The surface this binder covers is a short helix and the stretch of chain that follows it, on a helix-turn-helix domain-containing protein from Bifidobacterium. The binder is an 87-residue minibinder with three helices. All structures and binding outcomes here come from computation, and none has been measured.

Target sequence: MAQLQAEVETHKPEAEPFLSIDQALELMPGITRQHLAQLRYVGAGPRYYKPTARTVFYKASDIFEWLESSARTSTAEEAR

Starting binder: GASRREKRILKREARRIYLRLAAAGALKKTPGRTPETLISQFEDMVDESDDSANSIVDTFEATAFKHARKKYRRRLRRYVRRVRRLL

Predicted complex (target, then binder):
């Protein structure tokens, strides 16, 4: 296990891991699995990846980007 | 929340509606989004949901309105009314 993990880090480019739905939810306190599924349908959540009909993955960077885009300011006047 | 029967009706009817709209050319074209994408995500939402059937229909209607071309909105409302009657 430790030797295999070291080899993976040595041989792979710096690629961000994909997260399961449960792992993604750990990064979004207060969001339920149900709410996250609703966000996917309405198109209001973080970017997700769906390689098959039965799988959904997220990337932490996309989750953080989505959360950061929620930051409140005087947004309409500052769109310039 | 919605019963197993209600969830089955919701998924069946949403699929029918999106496919009918697609066949009529009534869905706005968006890169990377197909009728099957909308259907699949709706089905996932229904499966995870503890909401009432009517609340799920409200979410469906609002989302489908965003994707439907303006001249088909009245038709979409009729489709949604029928779904509510089936529940």
């Amino acid at each position: 296990m430790a030797q295999l993990q070291a080899e993976v880090e040595t041989h792979k480019p710096e690629a961000e891991p994909f997260l399961s739905i449960d792992q993604a939810l750990e990064l979004m306190p207060g969001i339920t699995r149900q709410h996250l599924a609703q966000l996917r349908y309405v198109g209001a959540g973080p970017r997700y990846y769906k390689p098959t009909a039965r799988t959904v993955f997220y990337k932490a960077s996309d989750i953080f980007e989505w959360l950061e885009s929620s930051a409140r300011t005087s947004t309409a006047e500052e769109a310039r | 929340g919605a019963s197993r029967r209600e969830k089955r009706i919701l998924k069946r009817e949403a699929r029918r509606i999106y496919l009918r709209l697609a066949a009529a050319g009534a869905l706005k074209k968006t890169p990377g989004r197909t009728p099957e994408t909308l259907i699949s995500q709706f089905e996932d939402m229904v499966d995870e949901s503890d909401d009432s059937a009517n609340s799920i229909v409200d979410t469906f209607e609002a989302t489908a309105f965003k994707h439907a071309r303006k001249k088909y909105r009245r038709r979409l409302r009729r489709y949604v009314r029928r779904v509510r009657r089936l529940l």

The target's helix presents Arg33, Gln34, Ala37, Gln38, Arg40, Tyr41 and Val42, with Gly43, Tyr48 and Lys50 beyond it. The binder lays its second helix across this patch, and its first and third helices also reach the target's Tyr41. Each variant carries one edit to the binder and is compared with the reference, the best design so far, which at first is the starting binder.

What happens when the binder's Glu48, in its second helix, is changed to Met?

Result: The edit is expected to reduce affinity. Glu48 lies against the target's Arg33 and Ala37 and forms a salt bridge with that arginine. Met touches both, and target Gln34 too, but has no charge to offer. Binder Gln41 also loses its contacts with target Arg40 and Tyr48. The added surface apparently cannot make up for these losses.

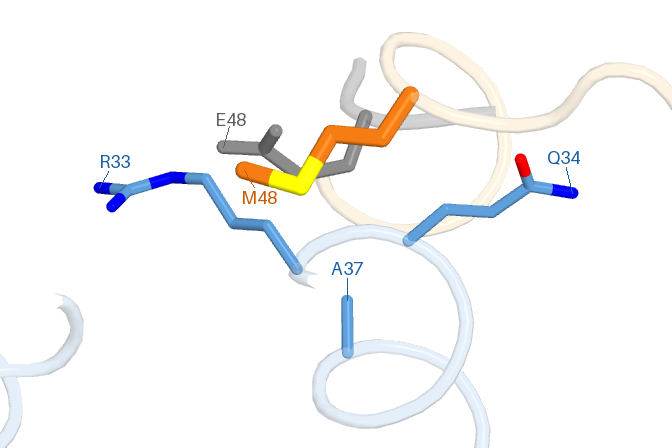
Glu48 to Met beside target Arg33, Gln34 and Ala37, with the old side chain gray, the new one orange and the target's residues blue. Only one of the repeated predictions is pictured each time, with dashes for its possible hydrogen bonds; the description keeps to bonds found in a majority of the models.

What does Asp50 to Leu do, in the loop after the binder's second helix?

Result: A large reduction in affinity is expected. Asp50 hydrogen-bonds through its backbone to the target's Gln34, while the Leu variant cannot be placed reliably on the target. Leu has the same backbone atoms, so the cause may be indirect: Asp often stabilizes turns and could be holding this loop in shape.

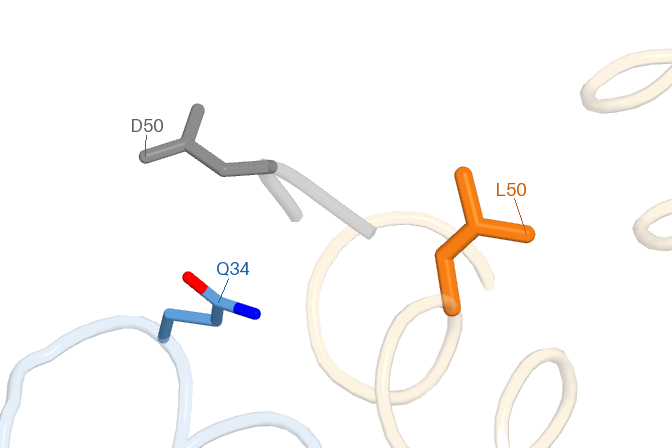
Asp50 to Leu, laid onto the reference's pose, with target Gln34.

How does the binder fare with Phe42 to Val, in its second helix?

Result: Affinity is expected to fall sharply. Phe42 rests against the target's Tyr41, and with Val no dependable binding arrangement emerges. Val is probably too short to reach the tyrosine, and its branched side chain is less suited to a helix.

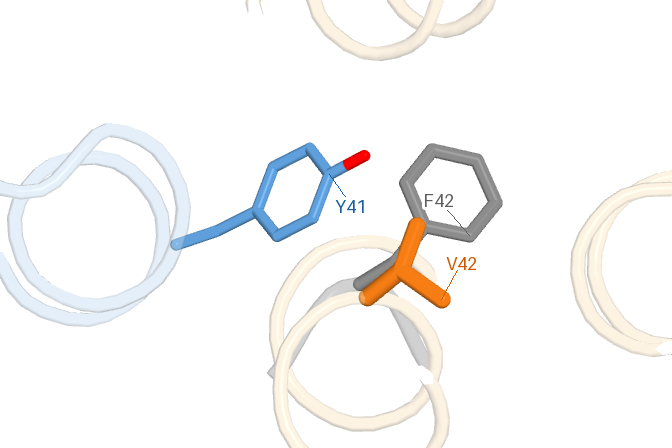
Phe42 to Val, with target Tyr41.

What follows from Asp44 to Asn, on the same binder helix?

Result: This edit is expected to reduce affinity greatly. Asp44 forms a salt bridge with the target's Lys50, whereas the Asn variant has no clear placement. The two side chains are nearly the same size, which points to the negative charge as the feature that matters.

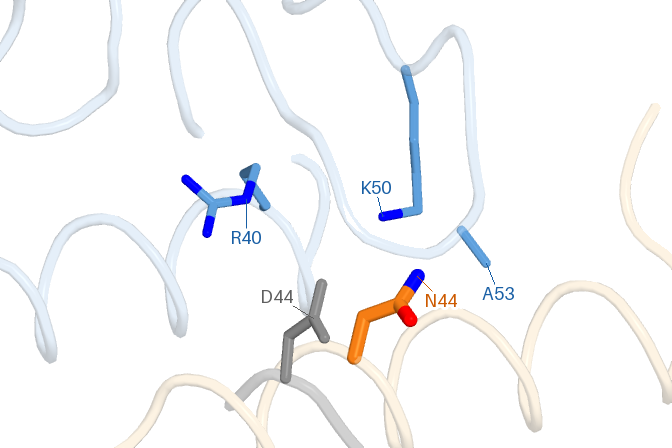
Asp44 to Asn, with target Arg40, Lys50 and Ala53.

What is the effect of Thr59 to Phe, in the binder's third helix?

Result: Lower affinity is expected. Thr59 touches the target's Tyr41, and Phe spreads onto Gln38 and Val42 as well. Binder Arg33 gains a hydrogen bond to the backbone of target Tyr41, but binder Lys66 loses its bond to the backbone of target Val42. The ring may be too bulky to let the helix sit as before.

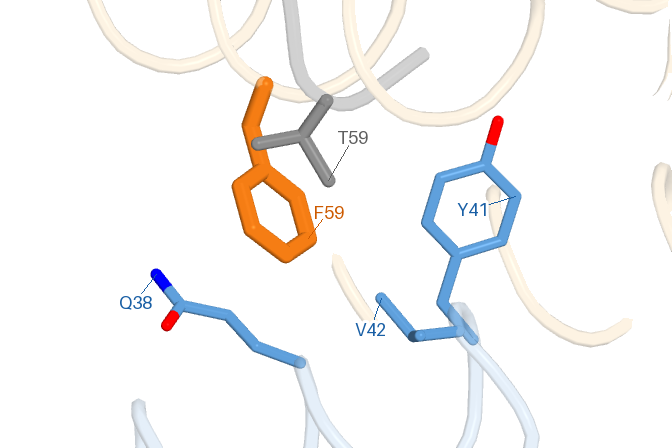
Thr59 to Phe, with target Gln38, Tyr41 and Val42.

What happens with Phe60 to Ile, one residue further along the binder?

Result: The change is expected to reduce affinity. Both side chains only graze the target's Tyr41, and binder Arg33 actually gains hydrogen bonds to the backbone of target Arg40 and Tyr41. The contacts do not explain the decline, though Phe60 may support the binder's own fold.

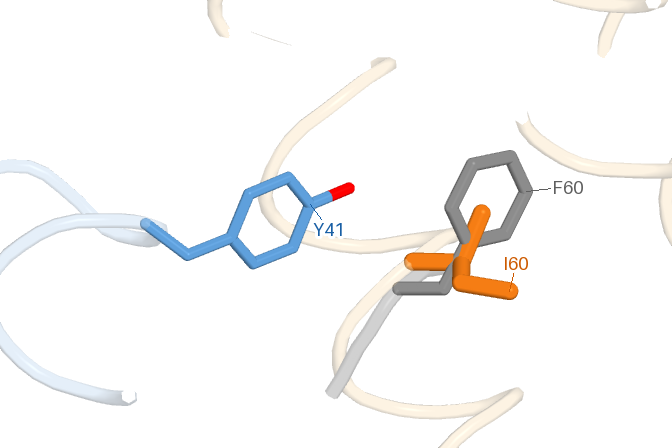
Phe60 to Ile, with target Tyr41.

How does Thr59 to Asp affect the binder?

Result: It is expected to reduce affinity severely. Where Thr sits against the target's Tyr41, the Asp variant yields no trustworthy model of the complex. A carboxylate beside that ring would probably give up water without finding a positive partner.

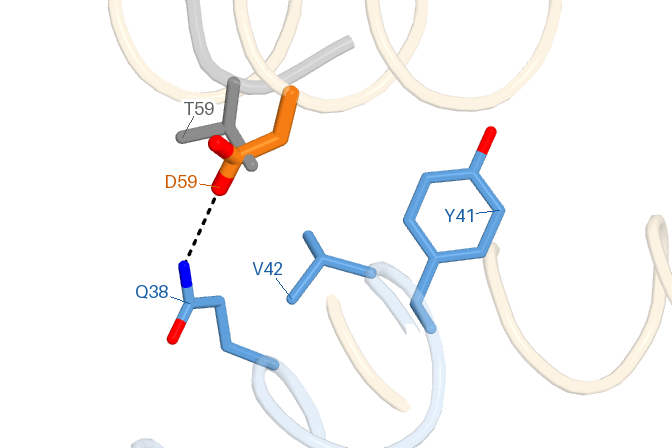
Thr59 to Asp, with target Gln38, Tyr41 and Val42.

What comes of Met45 to Asn, in the binder's second helix?

Result: The expected loss of affinity is large. Met45 stretches over the target's Ala37, Gln38 and Tyr41, and with Asn the binder's position becomes uncertain. A short, polar amide seems a poor cover for the methyl group and aromatic ring that line this patch.

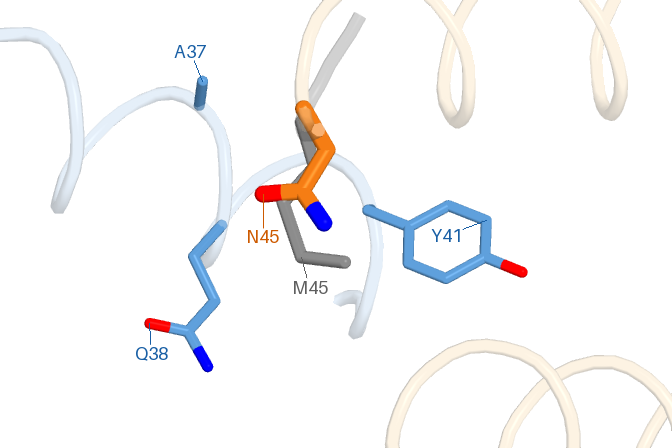
Met45 to Asn, with target Ala37, Gln38 and Tyr41.

What comes of Met45 to Phe, at the same binder position?

Result: The edit is expected to enhance affinity, and this variant becomes the reference. Phe meets the same target residues as Met: Ala37, Gln38 and Tyr41. With no new partner to account for the gain, a broad, rigid hydrophobic side chain may simply fit well in this version of the binder.

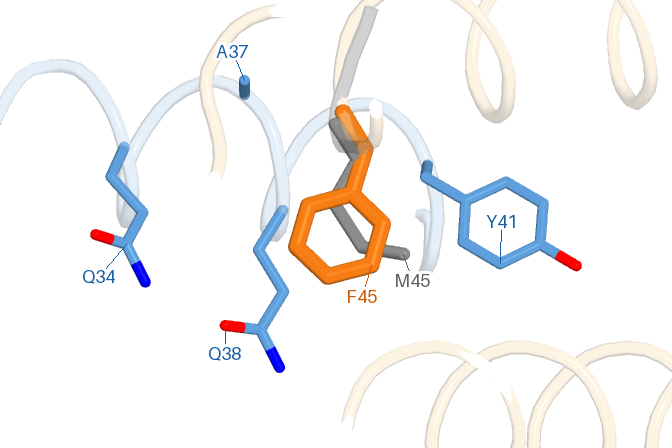
Met45 to Phe, with target Gln34, Ala37, Gln38 and Tyr41.

What does Phe60 to Arg do, in the binder's third helix?

Result: Affinity is expected to drop steeply. Phe60 makes only glancing contact with the target's Tyr41, yet the Arg variant has no reliable placement. Together with the Ile variant, this suggests a structural role for the ring, which a smaller hydrophobic residue fills imperfectly and a charged one hardly at all.

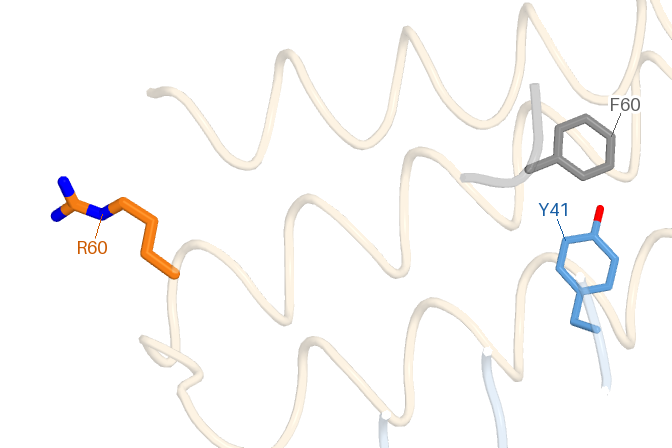
Phe60 to Arg, laid onto the reference's pose, with target Tyr41.

How does the binder respond to Thr37 to Trp, early in its second helix?

Result: A major reduction in affinity is expected. Thr37 scarcely reaches the target's Tyr48, while Trp presses against it and hydrogen-bonds to it. Elsewhere, binder Tyr18 loses its packing against target Tyr41, binder Gln41 its packing against target Arg40, and binder Asp51 its hydrogen bond to target Gln34. The large ring probably nudges the whole binder out of position.

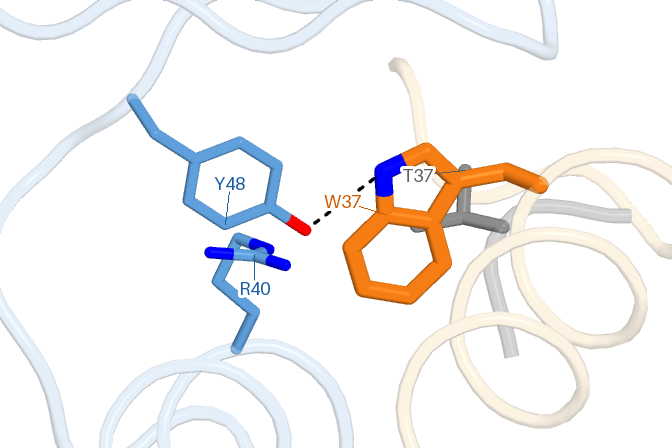
Thr37 to Trp, with target Arg40 and Tyr48.

What is the effect of Phe45 to Pro in the binder?

Result: This is expected to reduce affinity drastically. Phe covers the target's Ala37, Gln38 and Tyr41, but the Pro variant settles into no convincing arrangement. Pro removes most of that hydrophobic surface and, lacking a backbone NH, probably distorts the second helix too.

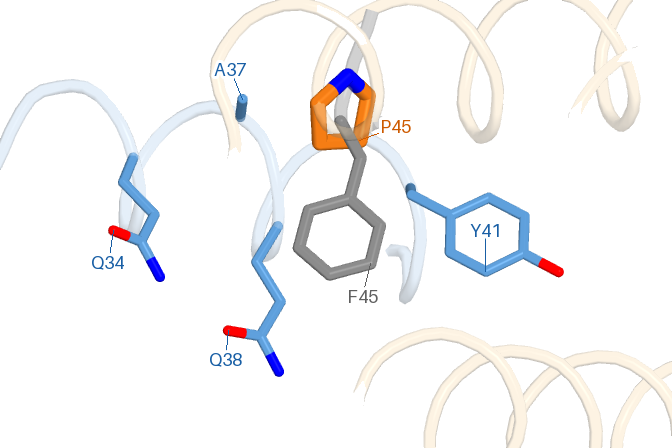
Phe45 to Pro, laid onto the reference's pose, with target Gln34, Ala37, Gln38 and Tyr41.

What follows from Asp51 to Asn, in the loop after the binder's second helix?

Result: Enhanced affinity is expected, so the reference now carries both Phe45 and Asn51. Asp and Asn each hydrogen-bond to the target's Gln34, so that contact needs no charge. Meanwhile binder Asp44 gains a salt bridge with target Arg40. The benefit may come from a small shift that brings this pair together.

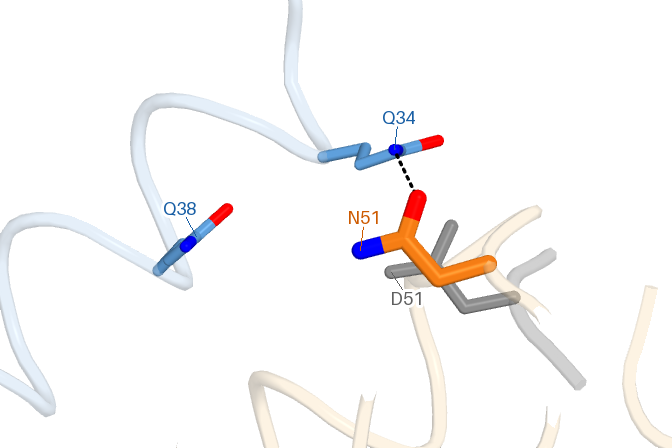
Asp51 to Asn, with target Gln34 and Gln38.

What happens when the binder's own Arg33, in the loop before its second helix, is changed to Lys?

Result: The edit is expected to reduce affinity greatly. In the current reference, this arginine hydrogen-bonds to the backbone of target Arg40 and Tyr41. Lys merely brushes those residues and target Gly43, and binder Asp44 loses its salt bridge with target Arg40. Charge alone seems insufficient: the broad guanidinium group of Arg can span neighboring backbone carbonyls more readily than a single amine.

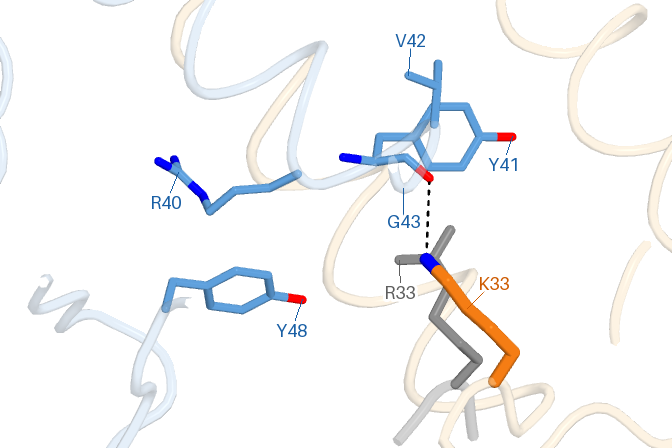
Binder Arg33 to Lys, with target Arg40, Tyr41, Val42, Gly43 and Tyr48.

What does Phe45 to Met do, now that the binder carries Asn51?

Result: Affinity is expected to stay about the same, and the reference keeps Phe. Here Phe touches the target's Gln38 and Tyr41, and Met reaches Ala37 as well. The earlier advantage of Phe therefore seems to depend on context, with either large hydrophobic residue able to serve.

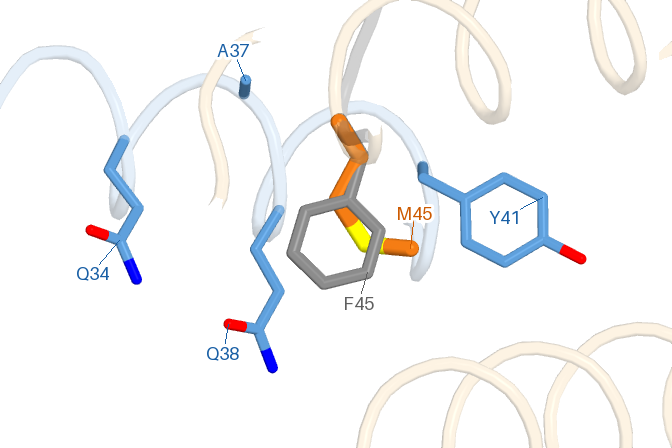
Phe45 to Met, with target Gln34, Ala37, Gln38 and Tyr41.

How does the binder fare with Thr59 to Asn?

Result: Expected affinity falls by a wide margin. Asn gives up the contact of Thr with the target's Tyr41 and hydrogen-bonds to target Gln38 instead. Keeping nonpolar contact with the tyrosine seems to matter more, which fits Phe costing less at this position than either Asp or Asn.

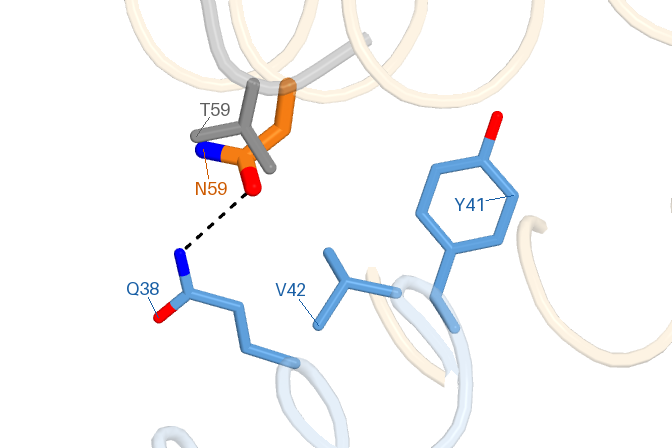
Thr59 to Asn, with target Gln38, Tyr41 and Val42.

What comes of Thr63 to Leu, one turn further along the binder's third helix?

Result: A large reduction in affinity is expected. Thr63 lies against the target's Tyr41, and Leu adds target Val42. Binder Gln41 gains a hydrogen bond to target Tyr48, but the salt bridge from binder Asp44 to target Arg40 disappears, as does the bond from binder Lys66 to the backbone of target Val42. As at position 59, extra bulk may displace the helix.

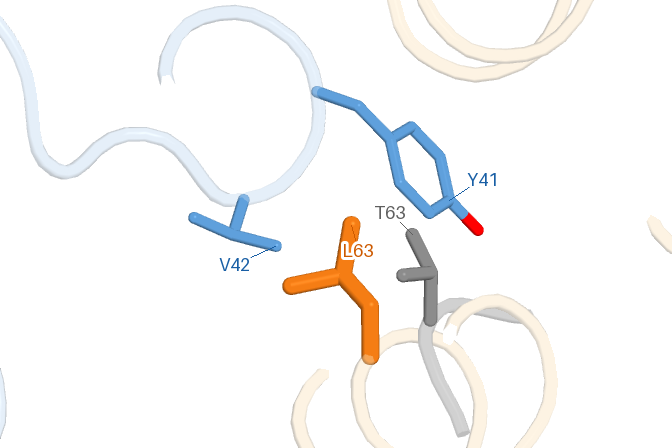
Thr63 to Leu, with target Tyr41 and Val42.

What is the effect of Ala64 to Tyr, the next residue in the binder?

Result: It is expected to reduce affinity sharply. Ala64 is only just within reach of the target's Tyr41, and Tyr makes no consistent contact with the target. Binder Gln41 trades its hydrogen bond and packing with target Arg40 for a hydrogen bond to target Tyr48. The effect is presumably indirect, perhaps through crowding among the binder's helices.

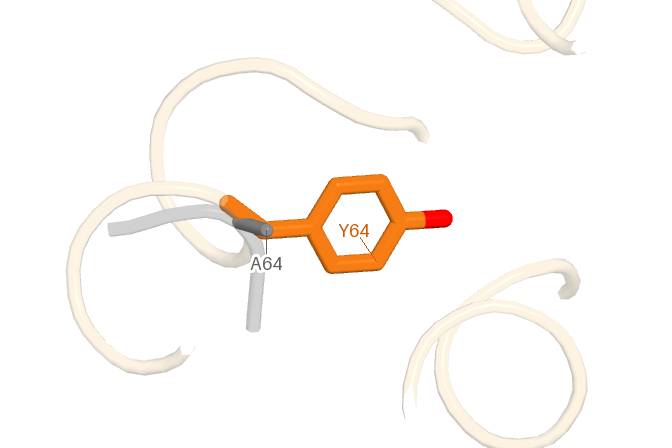
Ala64 to Tyr, with no target residue near enough to be drawn.

What does Gln41 to Asp do, in the binder's second helix?

Result: The edit is expected to enhance affinity greatly, and the variant becomes the reference. Gln41 hydrogen-bonds to the target's Arg40 and nestles against Arg40, Tyr41 and Tyr48. Asp keeps that packing, hydrogen-bonds to target Tyr48 instead, and forms a salt bridge with target Lys50. Binder Asn51 loses its hydrogen bond to target Gln34, but a second carboxylate in this positively charged corner apparently outweighs that loss.

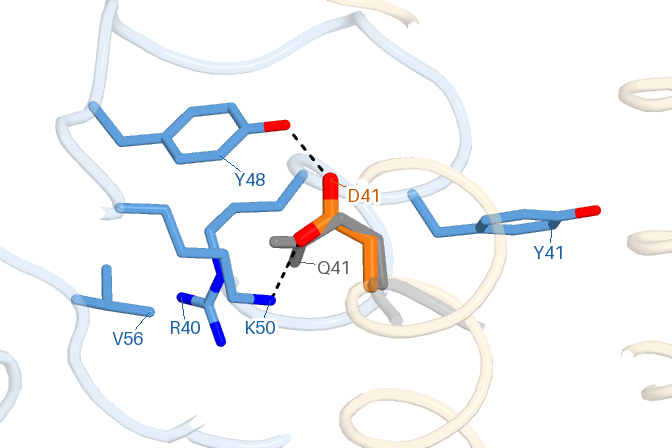
Gln41 to Asp, with target Arg40, Tyr41, Tyr48, Lys50 and Val56.

This variant is the best design overall, carrying Met45 to Phe, Asp51 to Asn and Gln41 to Asp. Its interface is modelled with confidence, and its predicted affinity is far above that of the starting binder.

Final binder: GASRREKRILKREARRIYLRLAAAGALKKTPGRTPETLISDFEDFVDESDNSANSIVDTFEATAFKHARKKYRRRLRRYVRRVRRLL

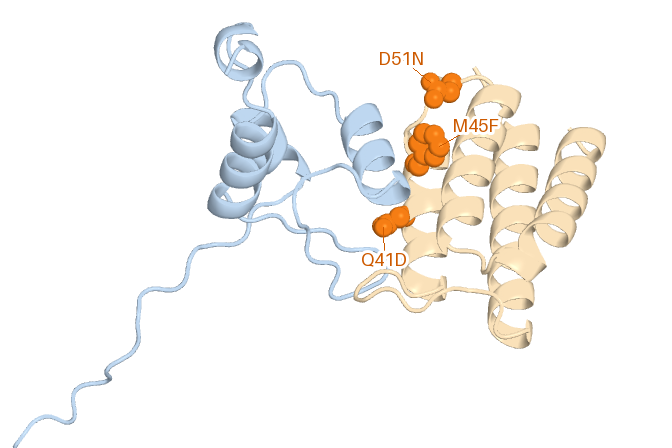
The whole final complex, with the target pale blue, the binder pale orange and the side chains that differ from the start as orange spheres.

The predictions favor a binder that surrounds the target's Tyr41. Binder Tyr18, Phe42, Phe45, Thr59 and Thr63 all meet it. Position 42 prefers its aromatic ring to Val, position 45 needs a large hydrophobic side chain such as Phe or Met, and positions 59 and 63 do best with compact Thr among the residues tried. Binder Arg33 adds hydrogen bonds to the target's backbone that Lys does not reproduce.

Around that center, the predictions favor acidic side chains facing the target's basic ones: binder Asp41 with target Lys50, binder Asp44 with target Arg40 and Lys50, and binder Glu48 with target Arg33. The preference is local, since neutral Asn does better than Asp at binder position 51, and Asp fares badly at 59.

The edits to avoid, by these predictions, are those that remove the binder's charge at 44 or 48, put Asn at 45 or 59 or Pro at 45, or add bulk at 37, 59, 63 or 64, where any new contact comes with losses elsewhere. Binder Asp50 and Phe60 are also best kept, probably because they help shape the binder itself.